The starting design was a helical minibinder of 71 residues, aimed at inorganic pyrophosphatase but with no reliably predicted way of sitting on it. All structures and outcomes described here were computed rather than measured, and real binding may differ.

Target sequence: MSKNRSHALVHPWHGPELTQNNYQSLCCYIEITPQDSVKFELDKDSGLLKVDRPQKFSNFCPCLYGLLPRTYCGDLSGKYSGEQSCKENISGDGDPLDICVLTEKNITHGNILLQARPIGGLRIIDSGEADDKIIAVLEDDLVFGGIQDISDCPGTVLDMIQHYFLTYKATPEHLMNAKPAKIEIVGIYGKREAEKVIDLAHQDYLNYFSE

Starting binder sequence: GELRALMMKKLAIIAQESDSESEFKERFRELMEEFRELAKESGDEEENKEIFEEMNEQKRKKIKEYWKQLQ

Structure prediction before any mutation:
């Protein structure tokens, strides 16, 4: 391609660098804020944010939520998740790795980039697919910025995040039935494991999208 | 065996018929759910693992094709 595309918008998944300091901080693309009554997601073909669906029922995401550029949950991510969960035949979900960013600030819209420091994550299996949520704190945040690892994160914050992901697809009938959802939170892990998960998703990205 | 041949045939069909990465991923997810149910009935854990790995390798190859078409 010989023409200069400097006037085109950078694709939020493929363009930004994931990290410049070996995962000490991450570039994050935010799709959804706690104020959004609509679930937005990145359109992978166009690079624009699109409506996925209205948030179901009364659910609102309790944090900034989006994806890590230049990551992909593929073969390495699925295999690792299966091994860590002692489950067979776990695949990657074919999407960028998800990120939850904690901040006390009132950021009111998505379609933004920010820098966040990973502190841990949720190991999640959804219908046989790895669907981890990395948890990070907004860089320089006055309230959360002192947290270095998820073990120091307030338990109620972690409960809110887990509650959202366990319930956001559930109907009242499903919840009242007390039947296991197909979404399982296998465990919570700290910063070092999160960095491993991020690194595998970055390697999956390079394997799937590099020449 | 028979399970492997069935899954690879269905995978080839969805790869050929799908017009976009989104459509392919959705149909692949459905096929993988079908595989997991059939794999429970077969009970051949080693063959099931091999089929699972082959299906994911074909998914990877197809996704790379979509990416090359965008460039």
């Amino acid at each position: 391609m010989s023409k200069n595309r400097s006037h085109a918008l950078v694709h939020p998944w493929h363009g930004p660098e994931l990290t410049q300091n070996n995962y000490q901080s991450l570039c994050c693309y935010i799709e959804i804020t706690p104020q959004d009554s609509v679930k937005f997601e990145l359109d992978k073909d166009s690079g624009l944010l699109k409506v996925d669906r209205p948030q179901k029922f009364s659910n609102f995401c309790p944090c900034l939520y989006g994806l890590l550029p230049r990551t992909y949950c593929g073969d390495l991510s699925g295999k690792y998740s299966g091994e860590q969960s002692c489950k067979e035949n776990i695949s990657g979900d074919g999407d960028p790795l998800d990120i939850c960013v904690l901040t006390e600030k009132n950021i009111t819209h998505g379609n933004i980039l920010l820098q966040a420091r990973p502190i841990g994550g949720l190991r999640i299996i959804d219908s046989g697919e790895a669907d981890d949520k990395i948890i990070a704190v907004l860089e320089d945040d006055l309230v959360f910025g002192g947290i270095q690892d998820i073990s120091d994160c307030p338990g109620t914050v972690l409960d809110m995040i887990q509650h959202y992901f366990l319930t956001y697809k559930a109907t009242p009938e499903h919840l009242m039935n007390a039947k296991p959802a197909k979404i399982e939170i296998v465990g919570i892990y700290g910063k070092r494991e999160a960095e491993k998960v991020i690194d595998l998703a970055h390697q999956d990205y390079l394997n799937y999208f590099s020449e | 065996g028979e399970l492997r041949a069935l899954m690879m045939k269905k995978l080839a069909i969805i790869a050929q018929e799908s017009d976009s990465e989104s459509e392919f991923k959705e149909r692949f997810r459905e096929l993988m759910e079908e595989f997991r149910e059939l794999a429970k009935e077969s009970g051949d854990e080693e063959e099931n693992k091999e089929i699972f790995e082959e299906m994911n390798e074909q998914k990877r190859k197809k996704i790379k094709e979509y990416w090359k078409q965008l460039q």

Each trial was compared with the parent sequence, meaning the best design up to that point. Residues belong to the binder unless identified as the target's.

## Trial 1: E45T, K49F, R60K and K64M

These edits all fell in helix 3, whose original contacts could not be assigned without a settled pose. With them in place, the binder was predicted to bind the target more loosely. The variant's placement was also uncertain, so contacts could not explain the decline. The starting design remained the parent sequence.

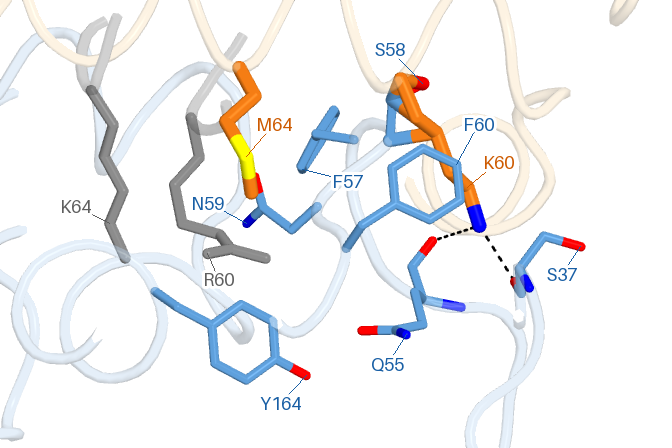
R60K and K64M near target F57, F60 and Y164, with the old binder overlaid on the new pose, old side chains in gray, new ones in orange and target residues in blue. Here and below, any dashes link polar atoms that lie close in one sampled model; the text follows the consensus of the predictions, so the two can differ.

## Trial 2: K59R

K59, another helix 3 residue without an assignable partner, became arginine. For K59R, predicted binding to the target was higher, and the edit was kept. The binder now had a defined pose, in which R59 hydrogen-bonded to the backbone of target G92. Both side chains are positive, so the gain probably came from arginine's longer reach and flat guanidinium group, which is well suited to donating hydrogen bonds.

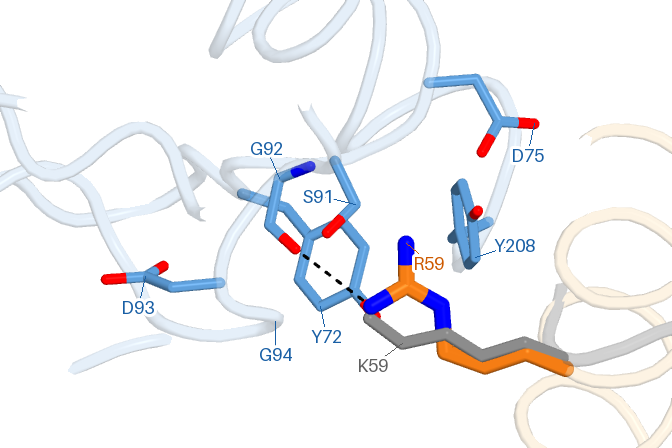
K59R beside target D75, G92 and D93.

## Trial 3: N56M and K68R

In helix 3, N56 only grazed target D75 and S91, and K68 had no lasting contact. Together, N56M and K68R were predicted to stabilize the complex, and both were carried forward. M56 rested against target S91, while R68 still had no steady partner. The flexible, nonpolar methionine may have fitted this loop surface better, although neither edit was tested alone.

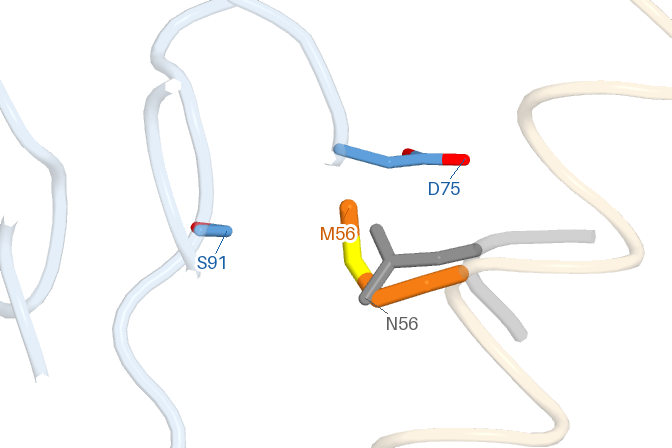
N56M beside target D75 and S91.

## Trial 4: I63G and W67Y

Farther along helix 3, I63 lay against target Y208 and F209. W67 leaned on target H14 and F209 and hydrogen-bonded to the latter's backbone. Once I63G and W67Y were introduced, the binder was expected to hold the target more loosely, and the parent sequence stood.

G63 merely brushed target Y208, and Y67 kept only the packing against target F209. R60 lost its contact with target Y208, though R68 gained a salt bridge to target E211. The smaller residues probably covered the aromatic patch less well.

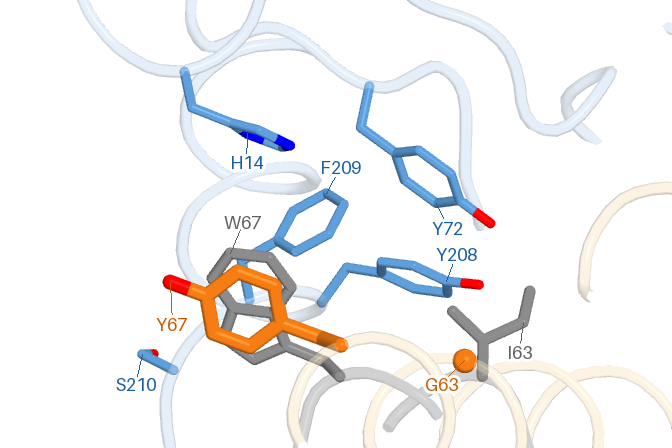
I63G and W67Y with target H14, Y208 and F209.

## Trial 5: R60H and I63Y

R60 formed a salt bridge with target D75 and lay against target Y208, beside the aromatic contacts of I63. For R60H with I63Y, computed binding was far lower, and the pair was dropped. No dependable pose remained. Histidine is shorter than arginine and mostly neutral, and tyrosine may have crowded the space that isoleucine filled, so either could have been responsible.

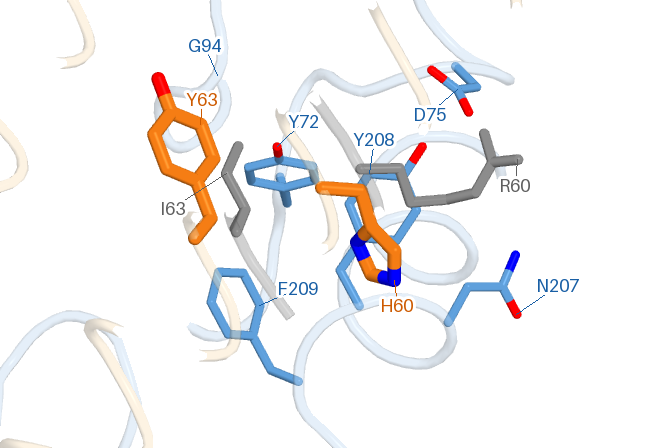
R60H and I63Y near target D75, Y208 and F209.

## Trial 6: R36H and M56R

From helix 2, R36 hydrogen-bonded to target S91 and to the backbone of target N89, S127 and G128, also packing against the last. M56 met target S91 from helix 3. The predicted outcome of R36H with M56R was a greatly destabilized complex, and neither was kept. The binder's position became uncertain. Histidine probably could not span the two target loops, and arginine at 56 may have put charge where nonpolar packing was preferred.

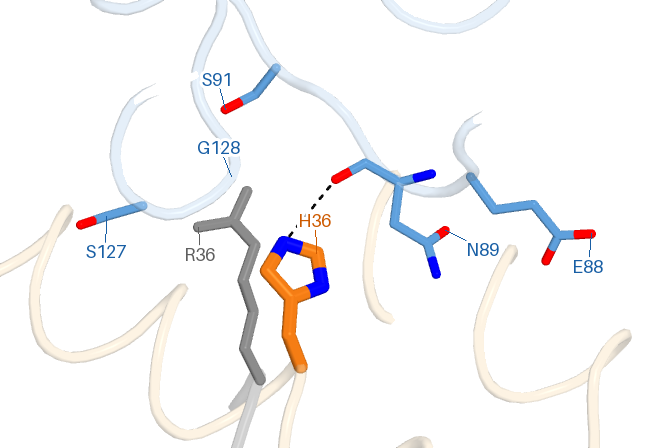
R36H among target N89, S91, S127 and G128.

## Trial 7: R29M, K49A, F52E and I63M

R29, in helix 2, packed and formed a salt bridge with target E129, and hydrogen-bonded to the backbone of target D93. In helix 3, K49 skimmed target N89, F52 covered target N89, I90 and S91, and I63 met target Y208 and F209. With all four edits, the binder was predicted to bind far more loosely, and the set was discarded. It could no longer be placed reliably. Losing a charge pair and an aromatic ring could both have mattered, but the effects were inseparable.

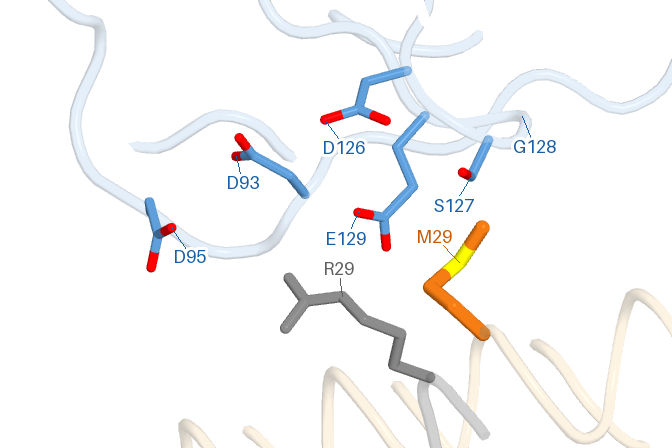
R29M near target D93, D95 and E129.

## Trial 8: R29N and W67V

These edits replaced R29, the partner of target D93 and E129, and W67, which lay on target H14 and F209. For this pair, modelled binding was much lower, so the parent sequence was retained. No clear pose emerged. Asparagine lacks arginine's charge and valine offers little of tryptophan's surface, so separate parts of the interface may have weakened at once.

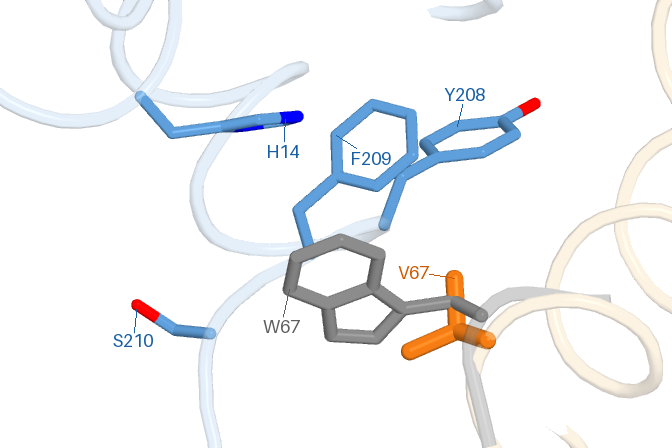
W67V with target H14, Y208 and F209.

## Trial 9: R29K and W67R

The same residues, facing target E129 and the target's aromatic patch respectively, now became lysine and arginine. The expected outcome was strong destabilization of the complex, and the edits were rejected. Again the pose was unresolved. Preserving the charge at 29 was not enough in this combination, perhaps because arginine at 67 could not replace a broad indole ring.

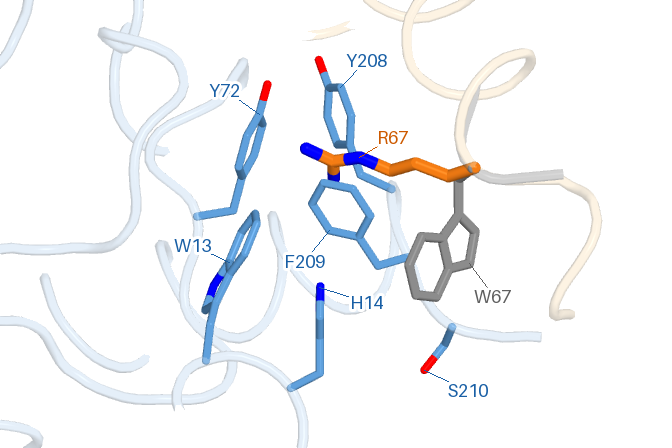
W67R with target W13, H14 and F209.

## Trial 10: K25Y and R59H

K25, in helix 2, formed a salt bridge with target D95 while lying near the like charge of target K44. R59 bonded to the backbone of target G92. Once both were replaced, predicted binding was far looser, and the variant was set aside. It had no trustworthy pose. Any relief of repulsion was probably outweighed by the missing charge at 25, the shorter reach at 59, or both.

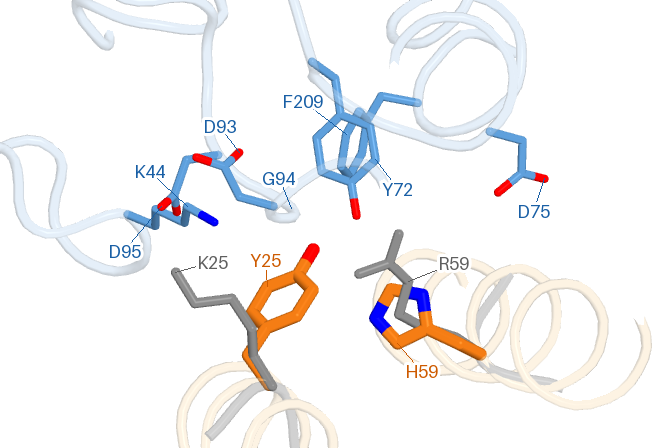
K25Y and R59H near target K44, D75 and D95.

## Trial 11: K25E and R60I

K25 and R60 were paired with target D95 and D75, respectively. For K25E with R60I, predicted binding fell sharply, leaving the parent sequence unchanged. New contacts could not be assigned. Glutamate would be expected to repel target D95, and isoleucine cannot form a salt bridge, which suggested that this acidic surface favored positive partners.

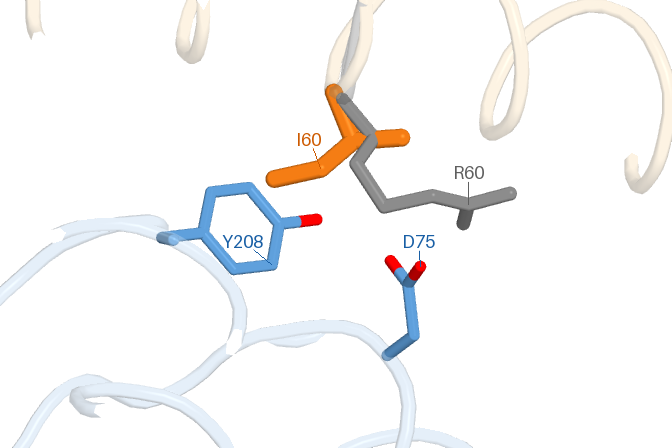
R60I beside target D75 and Y208.

## Trial 12: S22R and I63G

S22, in helix 2, made no consistent contact, whereas I63 sat against target Y208 and F209. The computed outcome of S22R with I63G was a less stable complex, and the pair was not adopted. R22 approached the positive target K50, G63 hardly reached target Y208, and K25 gained a hydrogen bond to the backbone of target G94. Lost packing and charge repulsion were both plausible causes.

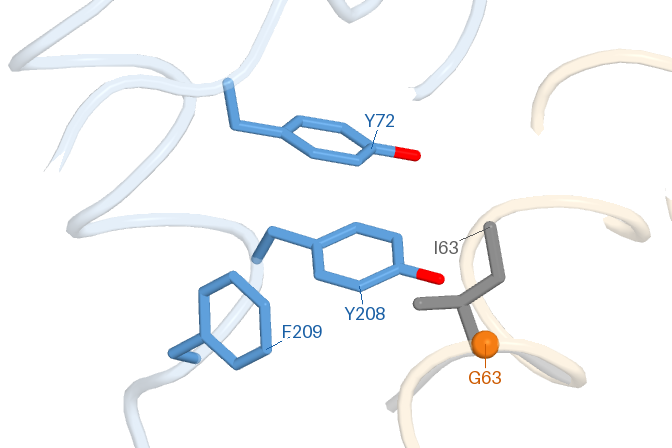
I63G near target Y72, Y208 and F209.

## Trial 13: R59T

This edit alone replaced the arginine that reached the backbone of target G92. With threonine there, the binder was predicted to bind much more loosely, and R59 stayed. The defined pose was lost. Lysine had also done worse here, as had the variant containing histidine, so the site appeared to need arginine's combination of length and hydrogen-bonding geometry.

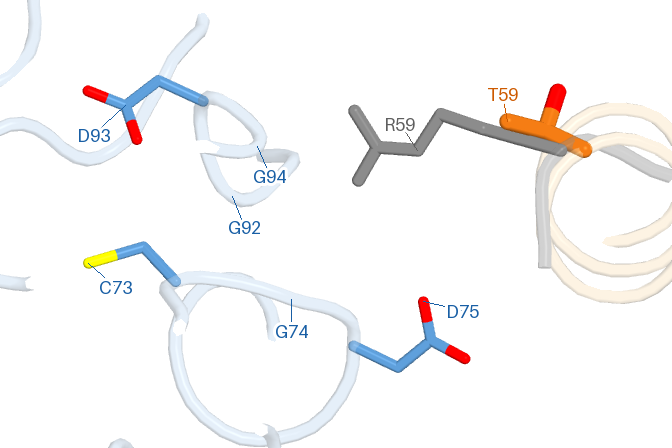
R59T with target D75, G92 and D93.

## Trial 14: E21D, S22R, E45K and L70N

E21 lightly touched target K44, while S22, E45 and L70 had no persistent partners. For these four edits, modelled binding was higher, and all entered the parent sequence.

In helix 2, D21 made no steady contact, and R22 formed a salt bridge with target D43 despite the nearby target K50. In helix 3, K45 packed and formed a salt bridge with target E88, and N70 grazed target D45. Better charge matching at the rim may have helped, though no edit could be credited alone.

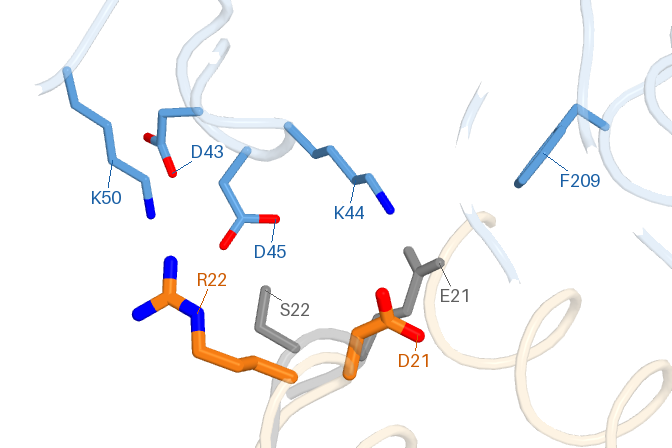
E21D and S22R near target D43, K44 and K50.

## Trial 15: N48S and Y66L

In helix 3, N48 made only glancing contact with target N89, and Y66 had no regular partner. The predicted outcome of N48S with Y66L was a more stable complex, and both were retained. Contacts at the edited positions were unchanged and did not explain the gain. Elsewhere, R59 acquired a salt bridge to target D75 and K64 lost a hydrogen bond to the backbone of target N207, possibly through a small shift of the helix.

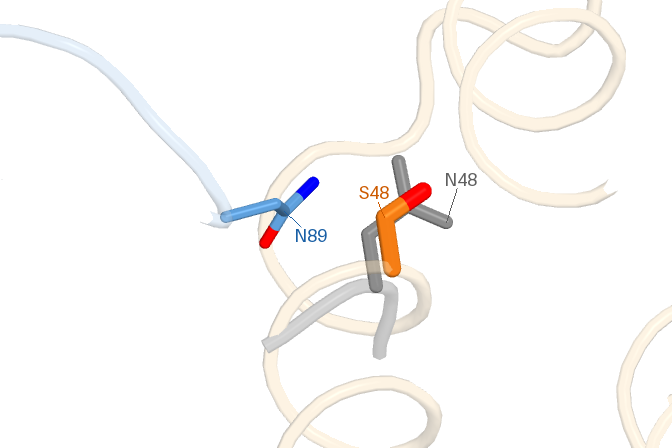
N48S beside target N89.

## Trial 16: I63G

I63, still seated on target Y208 and F209, now became glycine with no accompanying edit. Once its side chain was removed, the binder was expected to bind far more loosely, so isoleucine was kept. G63 scarcely met target Y208, and R60 no longer packed against that ring. New hydrogen bonds, from D21 to target Y208 and from K64 to the backbone of target N207, did not compensate. Glycine probably left a hydrophobic gap and may also have loosened the helix.

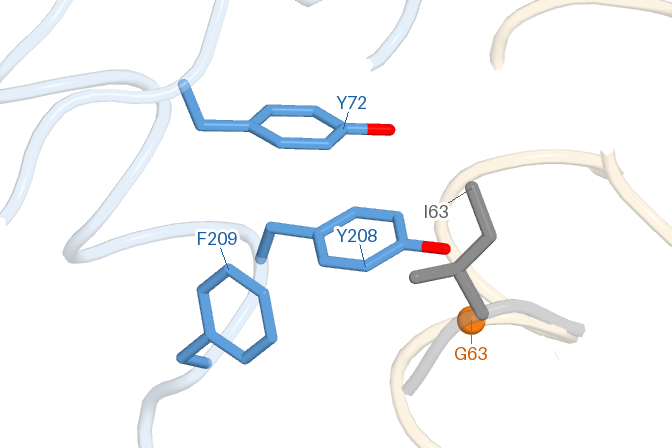
I63G facing target Y72, Y208 and F209.

## Trial 17: F52H and K64H

F52 spread across target N89, I90 and S91, and K64 rested on target Y208. For F52H with K64H, computed binding was lower, and neither was carried forward. H52 packed only against target N89 and hydrogen-bonded to its backbone, while H64 bonded to the backbone of target Y208. R60 lost its salt bridge to target D75. The new polar contacts apparently did not repay the lost packing and charge pairing.

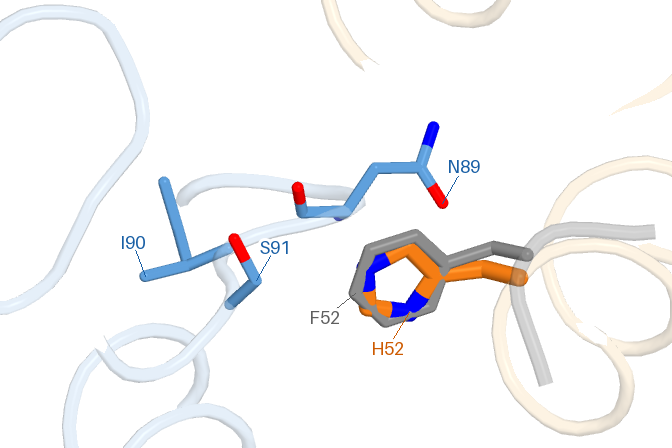
F52H alongside target N89, I90 and S91.

## Trial 18: R29N

In this parent sequence, R29 lay against target E129 and formed a salt bridge with it. On its own, R29N was predicted to destabilize the complex, and it was not kept. N29 only just reached target E129, although K25 gained a hydrogen bond to the backbone of target D93. Asparagine's shorter reach and lack of charge were the likely causes.

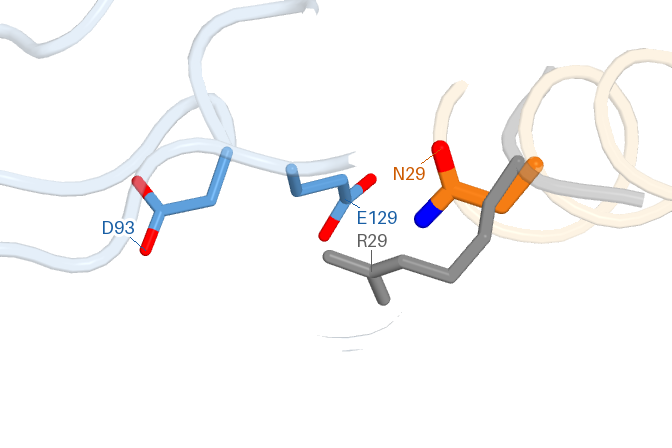
R29N near target D93 and E129.

## What the predictions favor

The best design came from trial 15 and carried E21D, S22R, E45K, N48S, N56M, K59R, Y66L, K68R and L70N. It had a well-defined modelled interface and was predicted to bind far better than the starting design.

Final binder sequence: GELRALMMKKLAIIAQESDSDREFKERFRELMEEFRELAKESGDKEESKEIFEEMMEQRRKKIKELWRQNQ

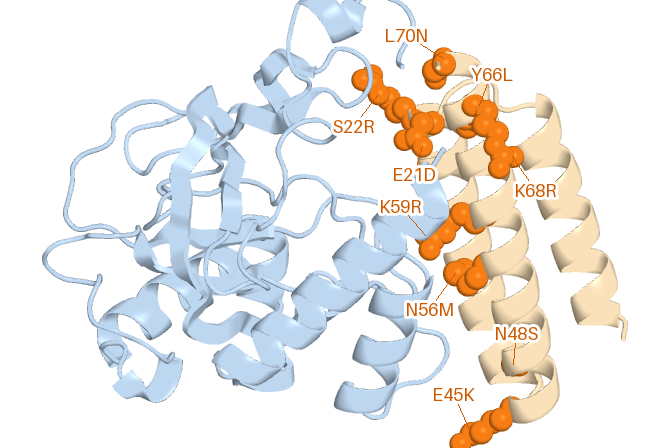
The final complex, with the target in pale blue, the binder in pale orange and side chains that differ from the start as orange spheres.

The predictions favor long, positive side chains facing the target's acidic residues and loop backbone. Single edits support arginine at 59, for target G92 and D75, and at 29, for target E129. Combined edits also suggest keeping K25 for target D95, R60 for target D75 and Y208, and R36 for target N89, S91 and G128. Rim charges at 22 and 45 are less certain, since their salt bridges did not persist in the final model.

The predictions also favor close packing along helix 3: isoleucine at 63 on target Y208 and F209, tryptophan at 67 on target H14 and F209, and the long chain of K64 on target Y208. Nonpolar F52 and M56 cover the loop around target S91. Among these packing residues, only I63 was tested alone. The changes to avoid are shortening the central arginines, removing or reversing the charges opposite the target's acids, and trading broad hydrophobic contacts for small or polar residues, even where new hydrogen bonds appear.